# Mutating a minibinder against a Mycobacteriales DUF222 domain-containing protein

Target sequence: MFSHDDRLATAIRQLAVDARLVEVTRETGSQIHVADTLDQATRYVDDVRALILDEAVPSDVKRRVAPGLFRLALESAAQQLFYAKRHRSGASRLETEQRWSDVKKTRNRLALAVHDDPDKDLSGWLAQRDGRKSTVRIANAGVHGADVDISWGTVNDLQKVVDGILTS

Starting binder: MHIFGIQSFTHKEKRKGRKITYNNFPIYFEKEGKKYMLIVINIKEKDEEGRERERWLFVEVEL

The two are predicted to dock like this:
Amino acid sequence: MFSHDDRLATAIRQLAVDARLVEVTRETGSQIHVADTLDQATRYVDDVRALILDEAVPSDVKRRVAPGLFRLALESAAQQLFYAKRHRSGASRLETEQRWSDVKKTRNRLALAVHDDPDKDLSGWLAQRDGRKSTVRIANAGVHGADVDISWGTVNDLQKVVDGILTS
Amino acid sequence: MHIFGIQSFTHKEKRKGRKITYNNFPIYFEKEGKKYMLIVINIKEKDEEGRERERWLFVEVEL
């Protein structure tokens, strides 16, 4: 069925020096999704799940690709939290976008979202819930193709961290 | 460009009321004397309200 309700979006992401993600998304159906930005972090977690389930992908390739997806998931969740907090406080959209764009590292973006200060020490927040430290460590592992353990358990931890951010 | 390997598999699950189908199509190819893997993943979702969403992921990795 051809429909004017179809939405197509393409995103290109650099996951590692030698790995690039192209993601094409199409949405159709009887209802418009109200909170597309709130759902994006869960999409990246599902992307990691899809990667892990692919038995034809060697584990060393998974270790090279997954950290970038972890970063995208965490930063998407942090962005949604930050924008929601700024909106509730009456901050302008333009100011909010500028503050977000000025911060580049995942840890600083998390601090910005959690503490409204990208330079605030994140150690308390990282210790508050199991899996936060290890998940952020995996997200930061990308430069050397990391000797991190990527498994169903670590993806479930990512999901829990993302869910916790989104419900803060 | 010379394709020298193609595989496929499907995995289905249900999570938080969403039906999710993963279709994976890794492609191994060579170009300019270097070997690559193209990770191709299709993810189809249908929620309880009948809304459908489809994503394609393409990840090119030098081997």
């Amino acid at each position: 069925m051809f429909s004017h309700d179809d939405r197509l979006a393409t995103a290109i992401r650099q996951l590692a020096v030698d790995a690039r993600l192209v993601e094409v998304t199409r949405e159709t159906g009887s209802q418009i999704h109200v909170a597309d930005t709130l759902d994006q972090a869960t999409r990246y977690v599902d992307d990691v799940r899809a990667l892990i389930l692919d038995e034809a992908v060697p584990s060393d390739v998974k270790r090279r690709v997954a950290p970038g997806l972890f970063r995208l998931a965490l930063e998407s969740a942090a962005q949604q939290l930050f924008y929601a907090k700024r909106h509730r406080s009456g901050a302008s959209r333009l100011e909010t976008e500028q503050r977000w764009s000025d911060v580049k590292k995942t840890r600083n973006r998390l601090a910005l979202a959690v503490h409204d200060d990208p330079d605030k020490d994140l150690s308390g927040w990282l210790a508050q819930r199991d899996g936060r430290k290890s998940t952020v460590r995996i997200a930061n592992a990308g430069v050397h193709g990391a000797d991190v353990d990527i498994s169903w358990g670590t993806v479930n931890d990512l999901q829990k961290v993302v869910d916790g951010i989104l419900t803060s | 460009m010379h394709i020298f390997g193609i595989q496929s598999f499907t995995h289905k699950e249900k999570r938080k009321g969403r039906k999710i189908t993963y279709n994976n199509f890794p492609i191994y190819f060579e170009k300019e004397g270097k070997k690559y893997m193209l990770i191709v993943i299709n993810i189809k979702e249908k929620d309880e309200e009948g809304r459908e969403r489809e994503r394609w992921l393409f990840v090119e990795v030098e081997l």

All structures and outcomes here are computed predictions, assessed at the binding interface rather than measured.

## p.Met37Tyr, p.Glu45Arg and p.Leu57Phe

Problem: Is complex formation favoured or disfavoured by these binder mutations?

Solution: Strongly disfavoured, in the prediction. Originally, binder Met37 rests against target Val57 and Pro58, and binder Leu57 against target Leu21 and Asp47. Arginine at 45 could relieve repulsion from target Asp46, but the two aromatic rings may be too bulky. The variant cannot be placed reliably, so the cause is uncertain. The starting design stays.

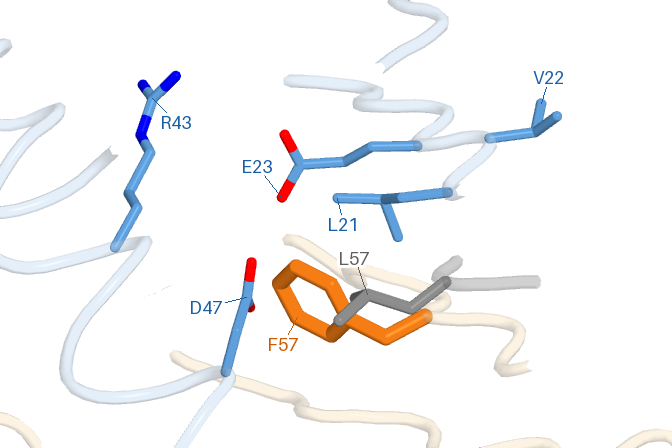
p.Leu57Phe is overlaid on the earlier pose, with the old side chain gray, the new one orange and target residues, including Leu21 and Asp47, blue. Dashes in these pictures mark polar contacts in a single prediction; the text goes by what most predictions agree on, which may be fewer bonds.

## p.Phe9Asn, p.Met37Phe and p.Arg55Glu

Problem: Do these mutations strengthen the binder's hold?

Solution: No, predicted binding gets weaker, and they are dropped. Binder Phe9 normally covers target Leu53 and Asp54, while binder Arg55 forms salt bridges with target Glu23 and Asp47. Glutamate would probably repel those acids, but no dependable complex emerges, and none of the three mutations is tested alone.

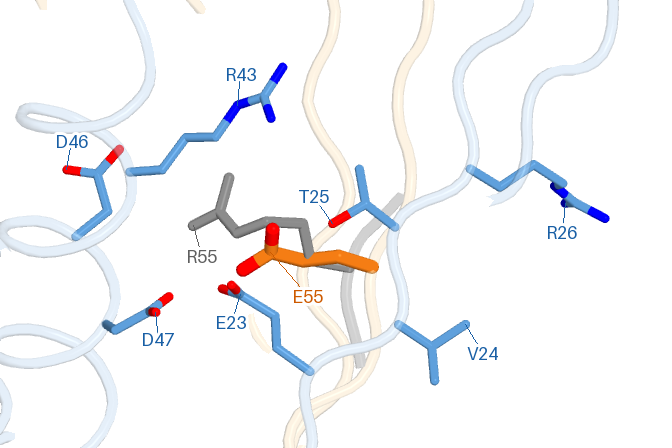
p.Arg55Glu is overlaid on the earlier pose near target Glu23, Arg43 and Asp47.

## p.Asn24Ala and p.Glu60Met

Problem: If we swap in this variant, does the binder hold on any differently?

Solution: Yes, it is predicted to lose much of its hold, so the starting design remains. Alanine cannot make the side-chain hydrogen bonds that binder Asn24 offers target Asp54 and the Ala50 backbone. Methionine removes a negative charge beside target Arg20. Either could matter, but the new arrangement is unresolved.

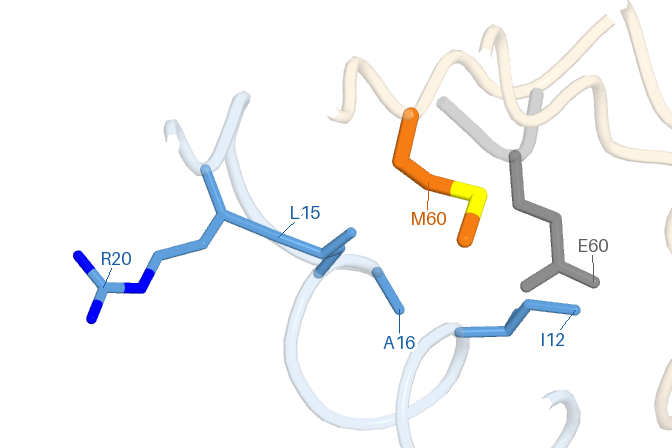
p.Glu60Met is shown with target Ile12, Leu15, Ala16 and Arg20.

## p.Arg15Ile and p.Leu57Thr

Problem: Do these mutations weaken the interaction?

Solution: No, the modelled interaction tightens greatly, and both are carried forward. Binder Ile15 gives up arginine's salt bridge to target Asp46, but still lies against target Arg49, now without a like charge. Binder Thr57 keeps leucine's contacts with target Leu21 and Asp47 and adds a hydrogen bond to the latter. Less repulsion and a polar partner for the acid may both help.

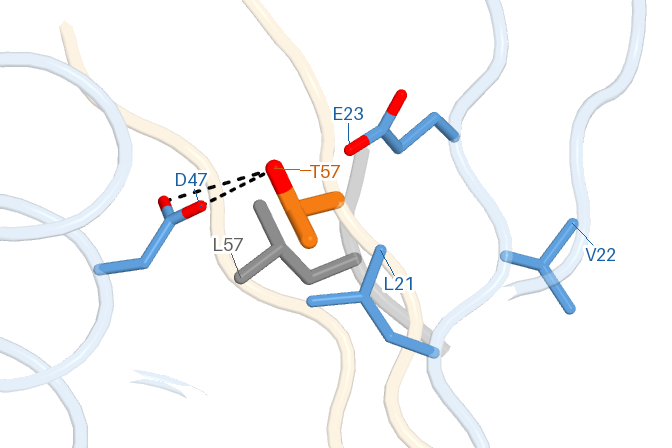
p.Leu57Thr is shown with target Leu21, Val22, Glu23 and Asp47.

## p.Glu60Val

Problem: Would this variant bind better or worse than the best design so far?

Solution: Worse, by prediction, so Glu60 stays. In the binder's fourth strand, it holds target Arg20 through both a backbone hydrogen bond and a salt bridge. Valine makes no lasting target contact, and neighbouring binder Val59 leaves target Leu21. The charge pair may help keep the two strands together.

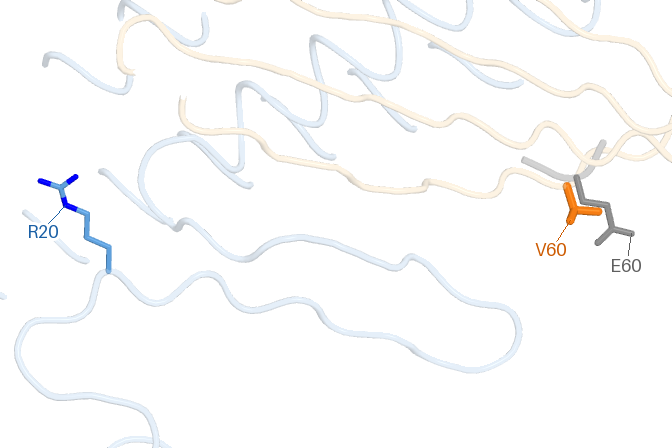
p.Glu60Val is shown beside target Arg20.

## p.Phe9Leu, p.His11Ala and p.Met37Asn

Problem: Do these mutations favour or disfavour complex formation?

Solution: They are predicted to disfavour it heavily and are discarded. Binder Phe9 and His11 both lean on target Leu53, and binder Met37 meets target Pro58. Smaller or more polar replacements plausibly cover these nonpolar surfaces poorly, though there is no trustworthy bound structure to check.

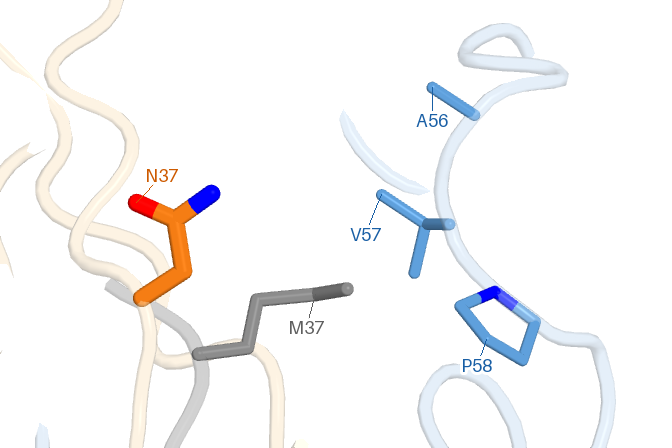
p.Met37Asn is overlaid on the earlier pose near target Ala56, Val57 and Pro58.

## p.Gln7Leu and p.Arg53Lys

Problem: Does this pair strengthen the binder's grip?

Solution: No, computed binding gets far weaker, and neither is kept. Beforehand, binder Gln7 touches target Ala56 and binder Arg53 pairs with target Asp39. Leucine removes a polar amide, while lysine keeps the charge but offers fewer hydrogen bonds. With the variant's placement uncertain, the contacts do not explain so large a drop.

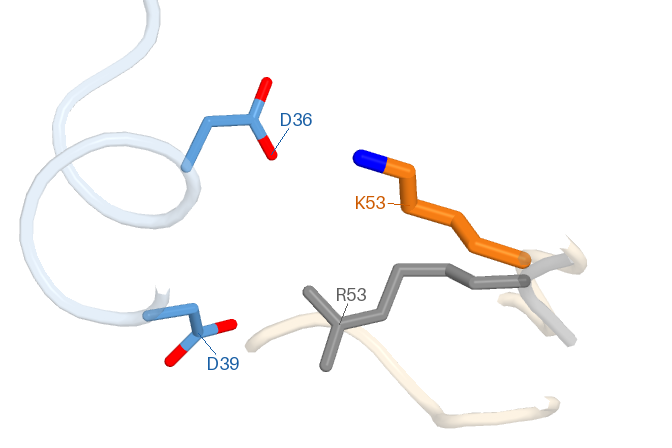
p.Arg53Lys is overlaid on the earlier pose near target Asp36 and Asp39.

## p.Trp56Asp

Problem: With this mutation swapped in, does the binder hold on differently?

Solution: Yes, it is expected to hold on better, and Asp56 joins the best design so far. Both tryptophan and aspartate only graze target Val24. Elsewhere, binder Arg55 regains a salt bridge to target Asp47, while binder Tyr28 loses its hydrogen bond to the target Ala56 backbone. Direct contacts do not explain the gain, which may be indirect.

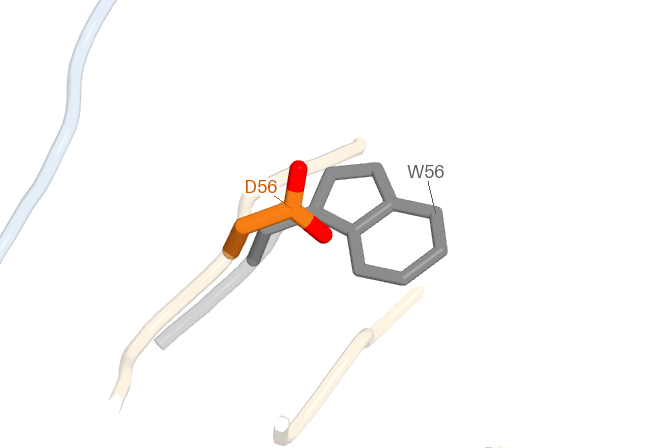
p.Trp56Asp is shown with no target residue near enough to draw.

## p.Ile20Leu, p.Pro26Val and p.Val59Ile

Problem: Does this combination weaken the interaction?

Solution: No, the predicted interaction tightens, and all three are kept. Binder Val26 settles against target Ala56, which proline only brushed. The longer binder Ile59 reaches target Leu21 as well as Val65, while binder position 20 remains at the fringe of target Asp46. Fuller nonpolar packing and valine's preference for strands may contribute, but their effects cannot be separated.

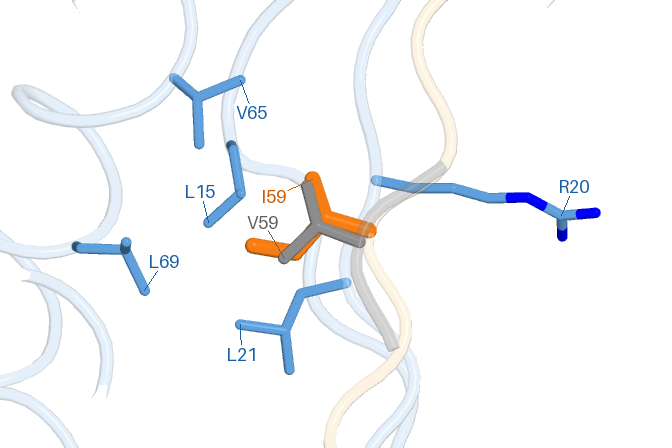
p.Val59Ile is shown with target Leu15, Leu21, Val65 and Leu69.

## p.His11Lys

Problem: Would this variant bind better or worse than the best design so far?

Solution: Neither; predicted binding is about the same, and His11 stays. Lysine largely gives up histidine's contact with target Leu53, but binder Glu13 now meets that leucine, perhaps compensating.

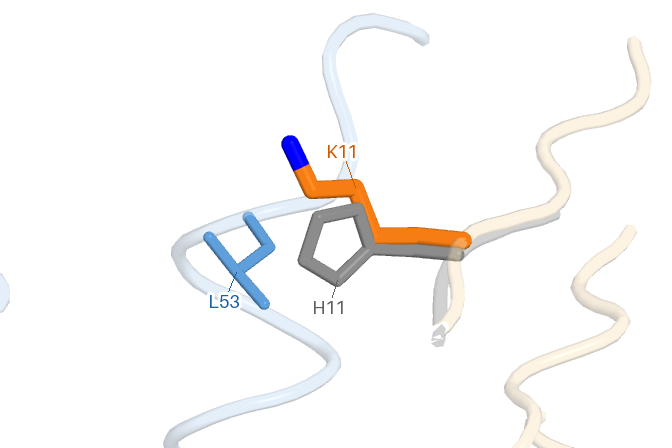
p.His11Lys is shown beside target Leu53.

## p.Ile15Tyr, p.Asp56Val and p.Glu60Asp

Problem: Is complex formation favoured or disfavoured by this set?

Solution: Disfavoured in the model, so it is set aside. Binder Tyr15 contacts target Gln159 instead of Arg49. Binder Val56 preserves a backbone hydrogen bond to target Val24, and binder Asp60 retains both links to target Arg20. Leaving target Arg49 is a plausible cost, though it is not isolated here.

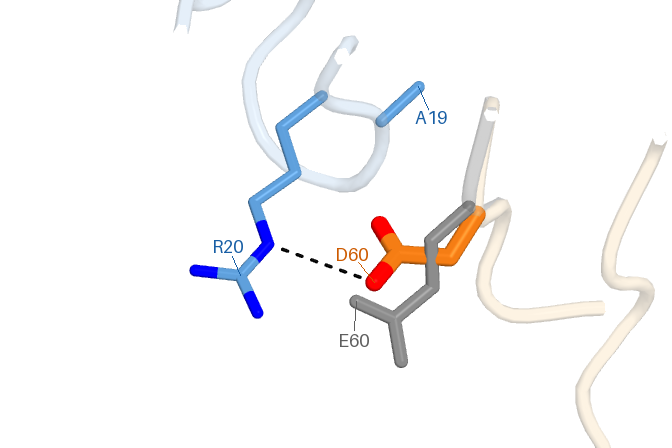
p.Glu60Asp is shown with target Ala19 and Arg20.

## p.Arg55Glu, p.Val61Arg and p.Glu62Arg

Problem: Do these mutations strengthen the hold on the target?

Solution: No, predicted binding gets much weaker, and none is retained. No reliable complex is found, but the old contacts suggest reasons. Binder Glu55 would face acidic target Glu23 and Asp47. Binder Arg61 would bring charge to nonpolar target Val61, and binder Arg62 could repel target Arg64.

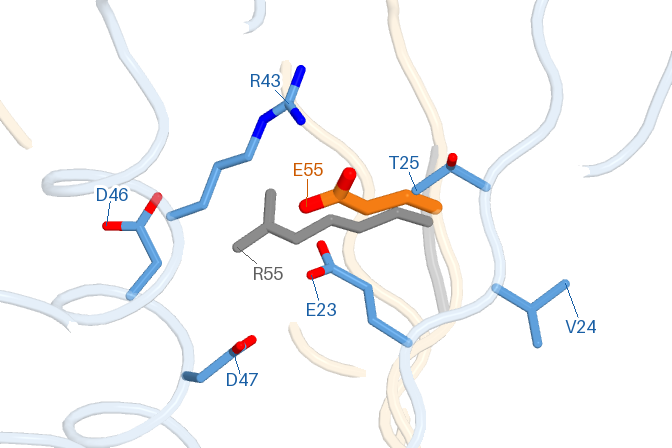
p.Arg55Glu is overlaid on the earlier pose near target Glu23, Asp46 and Asp47.

## p.Tyr22Arg, p.Arg55Tyr and p.Ile59Pro

Problem: If we swap in this variant, does the hold change?

Solution: Yes, the modelled hold falls sharply, and the variant is dropped. Binder Arg22 puts charge where tyrosine covered target Ala50 and Leu53, and binder Tyr55 cannot form arginine's salt bridges. Proline may distort the strand where binder Ile59 met target Leu21 and Val65. These remain inferences, since the variant has no well-defined placement.

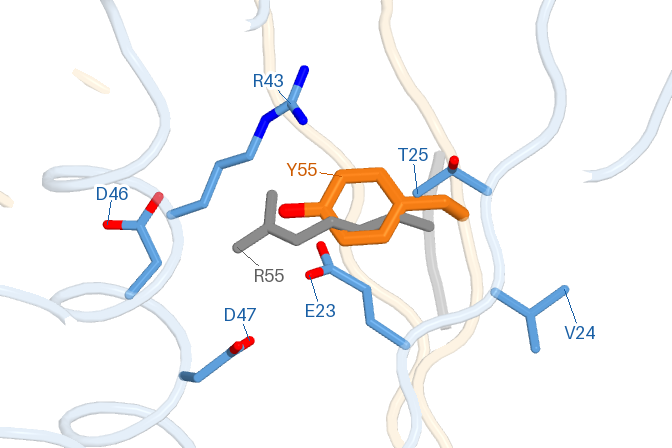
p.Arg55Tyr is overlaid on the earlier pose near target Glu23, Arg43 and Asp47.

## p.Phe9Lys and p.Tyr28His

Problem: Does this pair weaken the interaction?

Solution: Yes, it weakens the predicted interaction and is not kept. Binder Lys9 trades packing against target Leu53 and Asp54 for a salt bridge to target Glu55. Binder His28 loses tyrosine's faint contacts, and binder Asn24 loses its hydrogen bond to target Asp54. The new charge pair apparently cannot repay these losses.

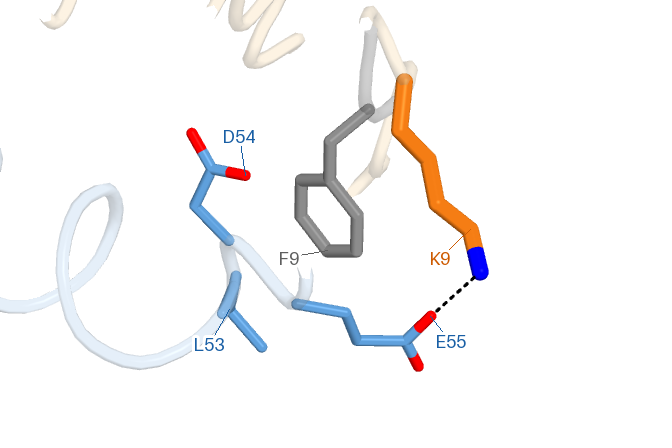
p.Phe9Lys is shown with target Leu53, Asp54 and Glu55.

## p.Phe9Ile and p.Glu60Val

Problem: Would this variant bind better or worse than the best design so far?

Solution: Far worse, by prediction, so it is discarded. Binder Ile9 shifts off target Leu53 to lie along Asp54, Glu55 and Ala56. Binder Val60 touches target Leu15 but loses both links to target Arg20. Valine alone was already unfavourable there, and losing the aromatic ring may add to the cost.

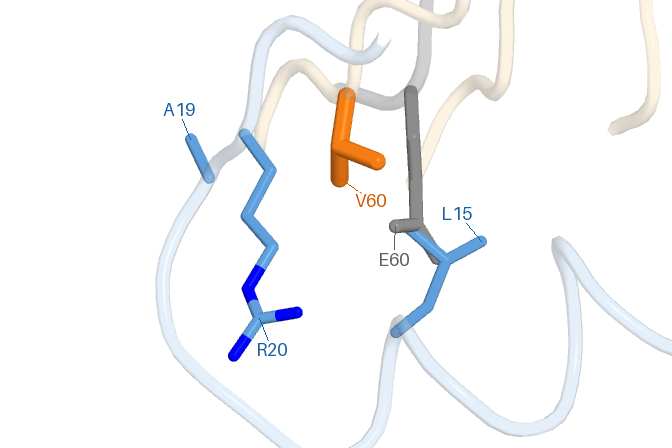
p.Glu60Val is shown with target Leu15, Ala19 and Arg20.

## p.Tyr22Phe and p.Glu60Asp

Problem: Is complex formation favoured or disfavoured by this pair?

Solution: Neither; predicted formation is essentially unaffected, and the best design so far stands. Binder Phe22 still covers target Ala50 and Leu53 and also reaches target Arg49. Binder Asp60 keeps the backbone bond and salt bridge to target Arg20. Preserving the ring and the negative charge seems sufficient.

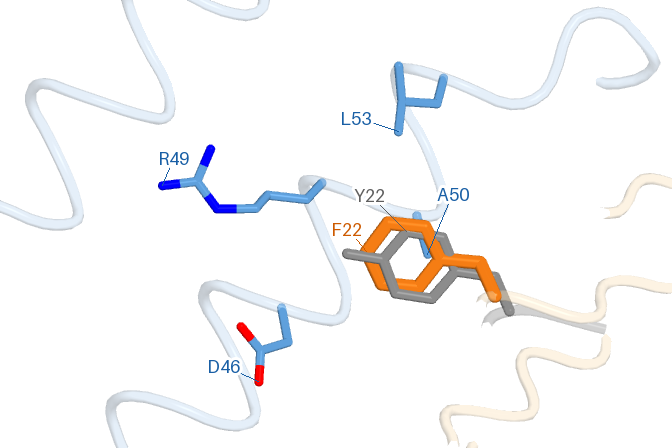
p.Tyr22Phe is shown with target Asp46, Arg49, Ala50 and Leu53.

## The resulting design

The overall best design carries p.Arg15Ile, p.Ile20Leu, p.Pro26Val, p.Trp56Asp, p.Leu57Thr and p.Val59Ile, and is predicted to bind far better than the start.

Final binder: MHIFGIQSFTHKEKIKGRKLTYNNFVIYFEKEGKKYMLIVINIKEKDEEGRERERDTFIEVEL

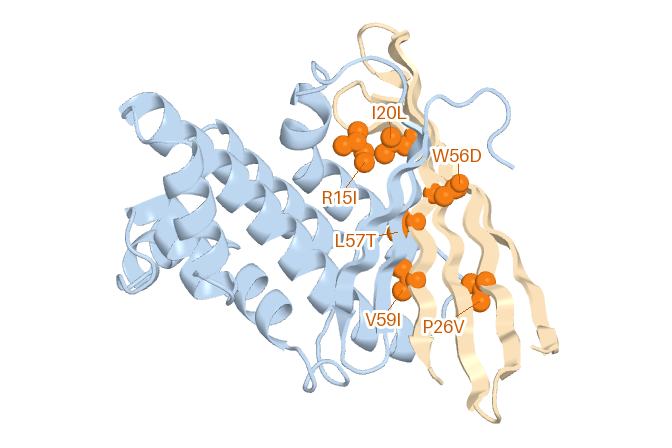
The whole complex shows the target in pale blue, the binder in pale orange and the mutated side chains as orange spheres.

## What does this target want from a binder?

The predictions favour a binder strand whose residues 56, 58, 60 and 62 pair backbone to backbone with target Val24, Val22, Arg20 and Asp18. Along it, they favour arginine at 55 for target Glu23 and Asp47, aspartate over tryptophan at 56, and an acid at 60 for target Arg20. Small, polar Thr57 and nonpolar Ile59 on the binder suit target Asp47 and the Leu21–Val65 patch, respectively.

On the other strands, they favour aromatic rings at binder positions 9 and 22 over target Leu53, and hydrogen bonding from binder Asn24 to target Ala50 and Asp54. Nonpolar binder Ile15, Val26 and Met37 meet target Arg49, Ala56 and Pro58, respectively. Apart from positions 56 and 60, these preferences rest on combined mutations.

The predictions argue against valine at binder position 60 and, more tentatively, against losing the positive charge at 55 or the ring at 9, adding bulk at 57, or placing proline at 59 or arginine at 61 and 62.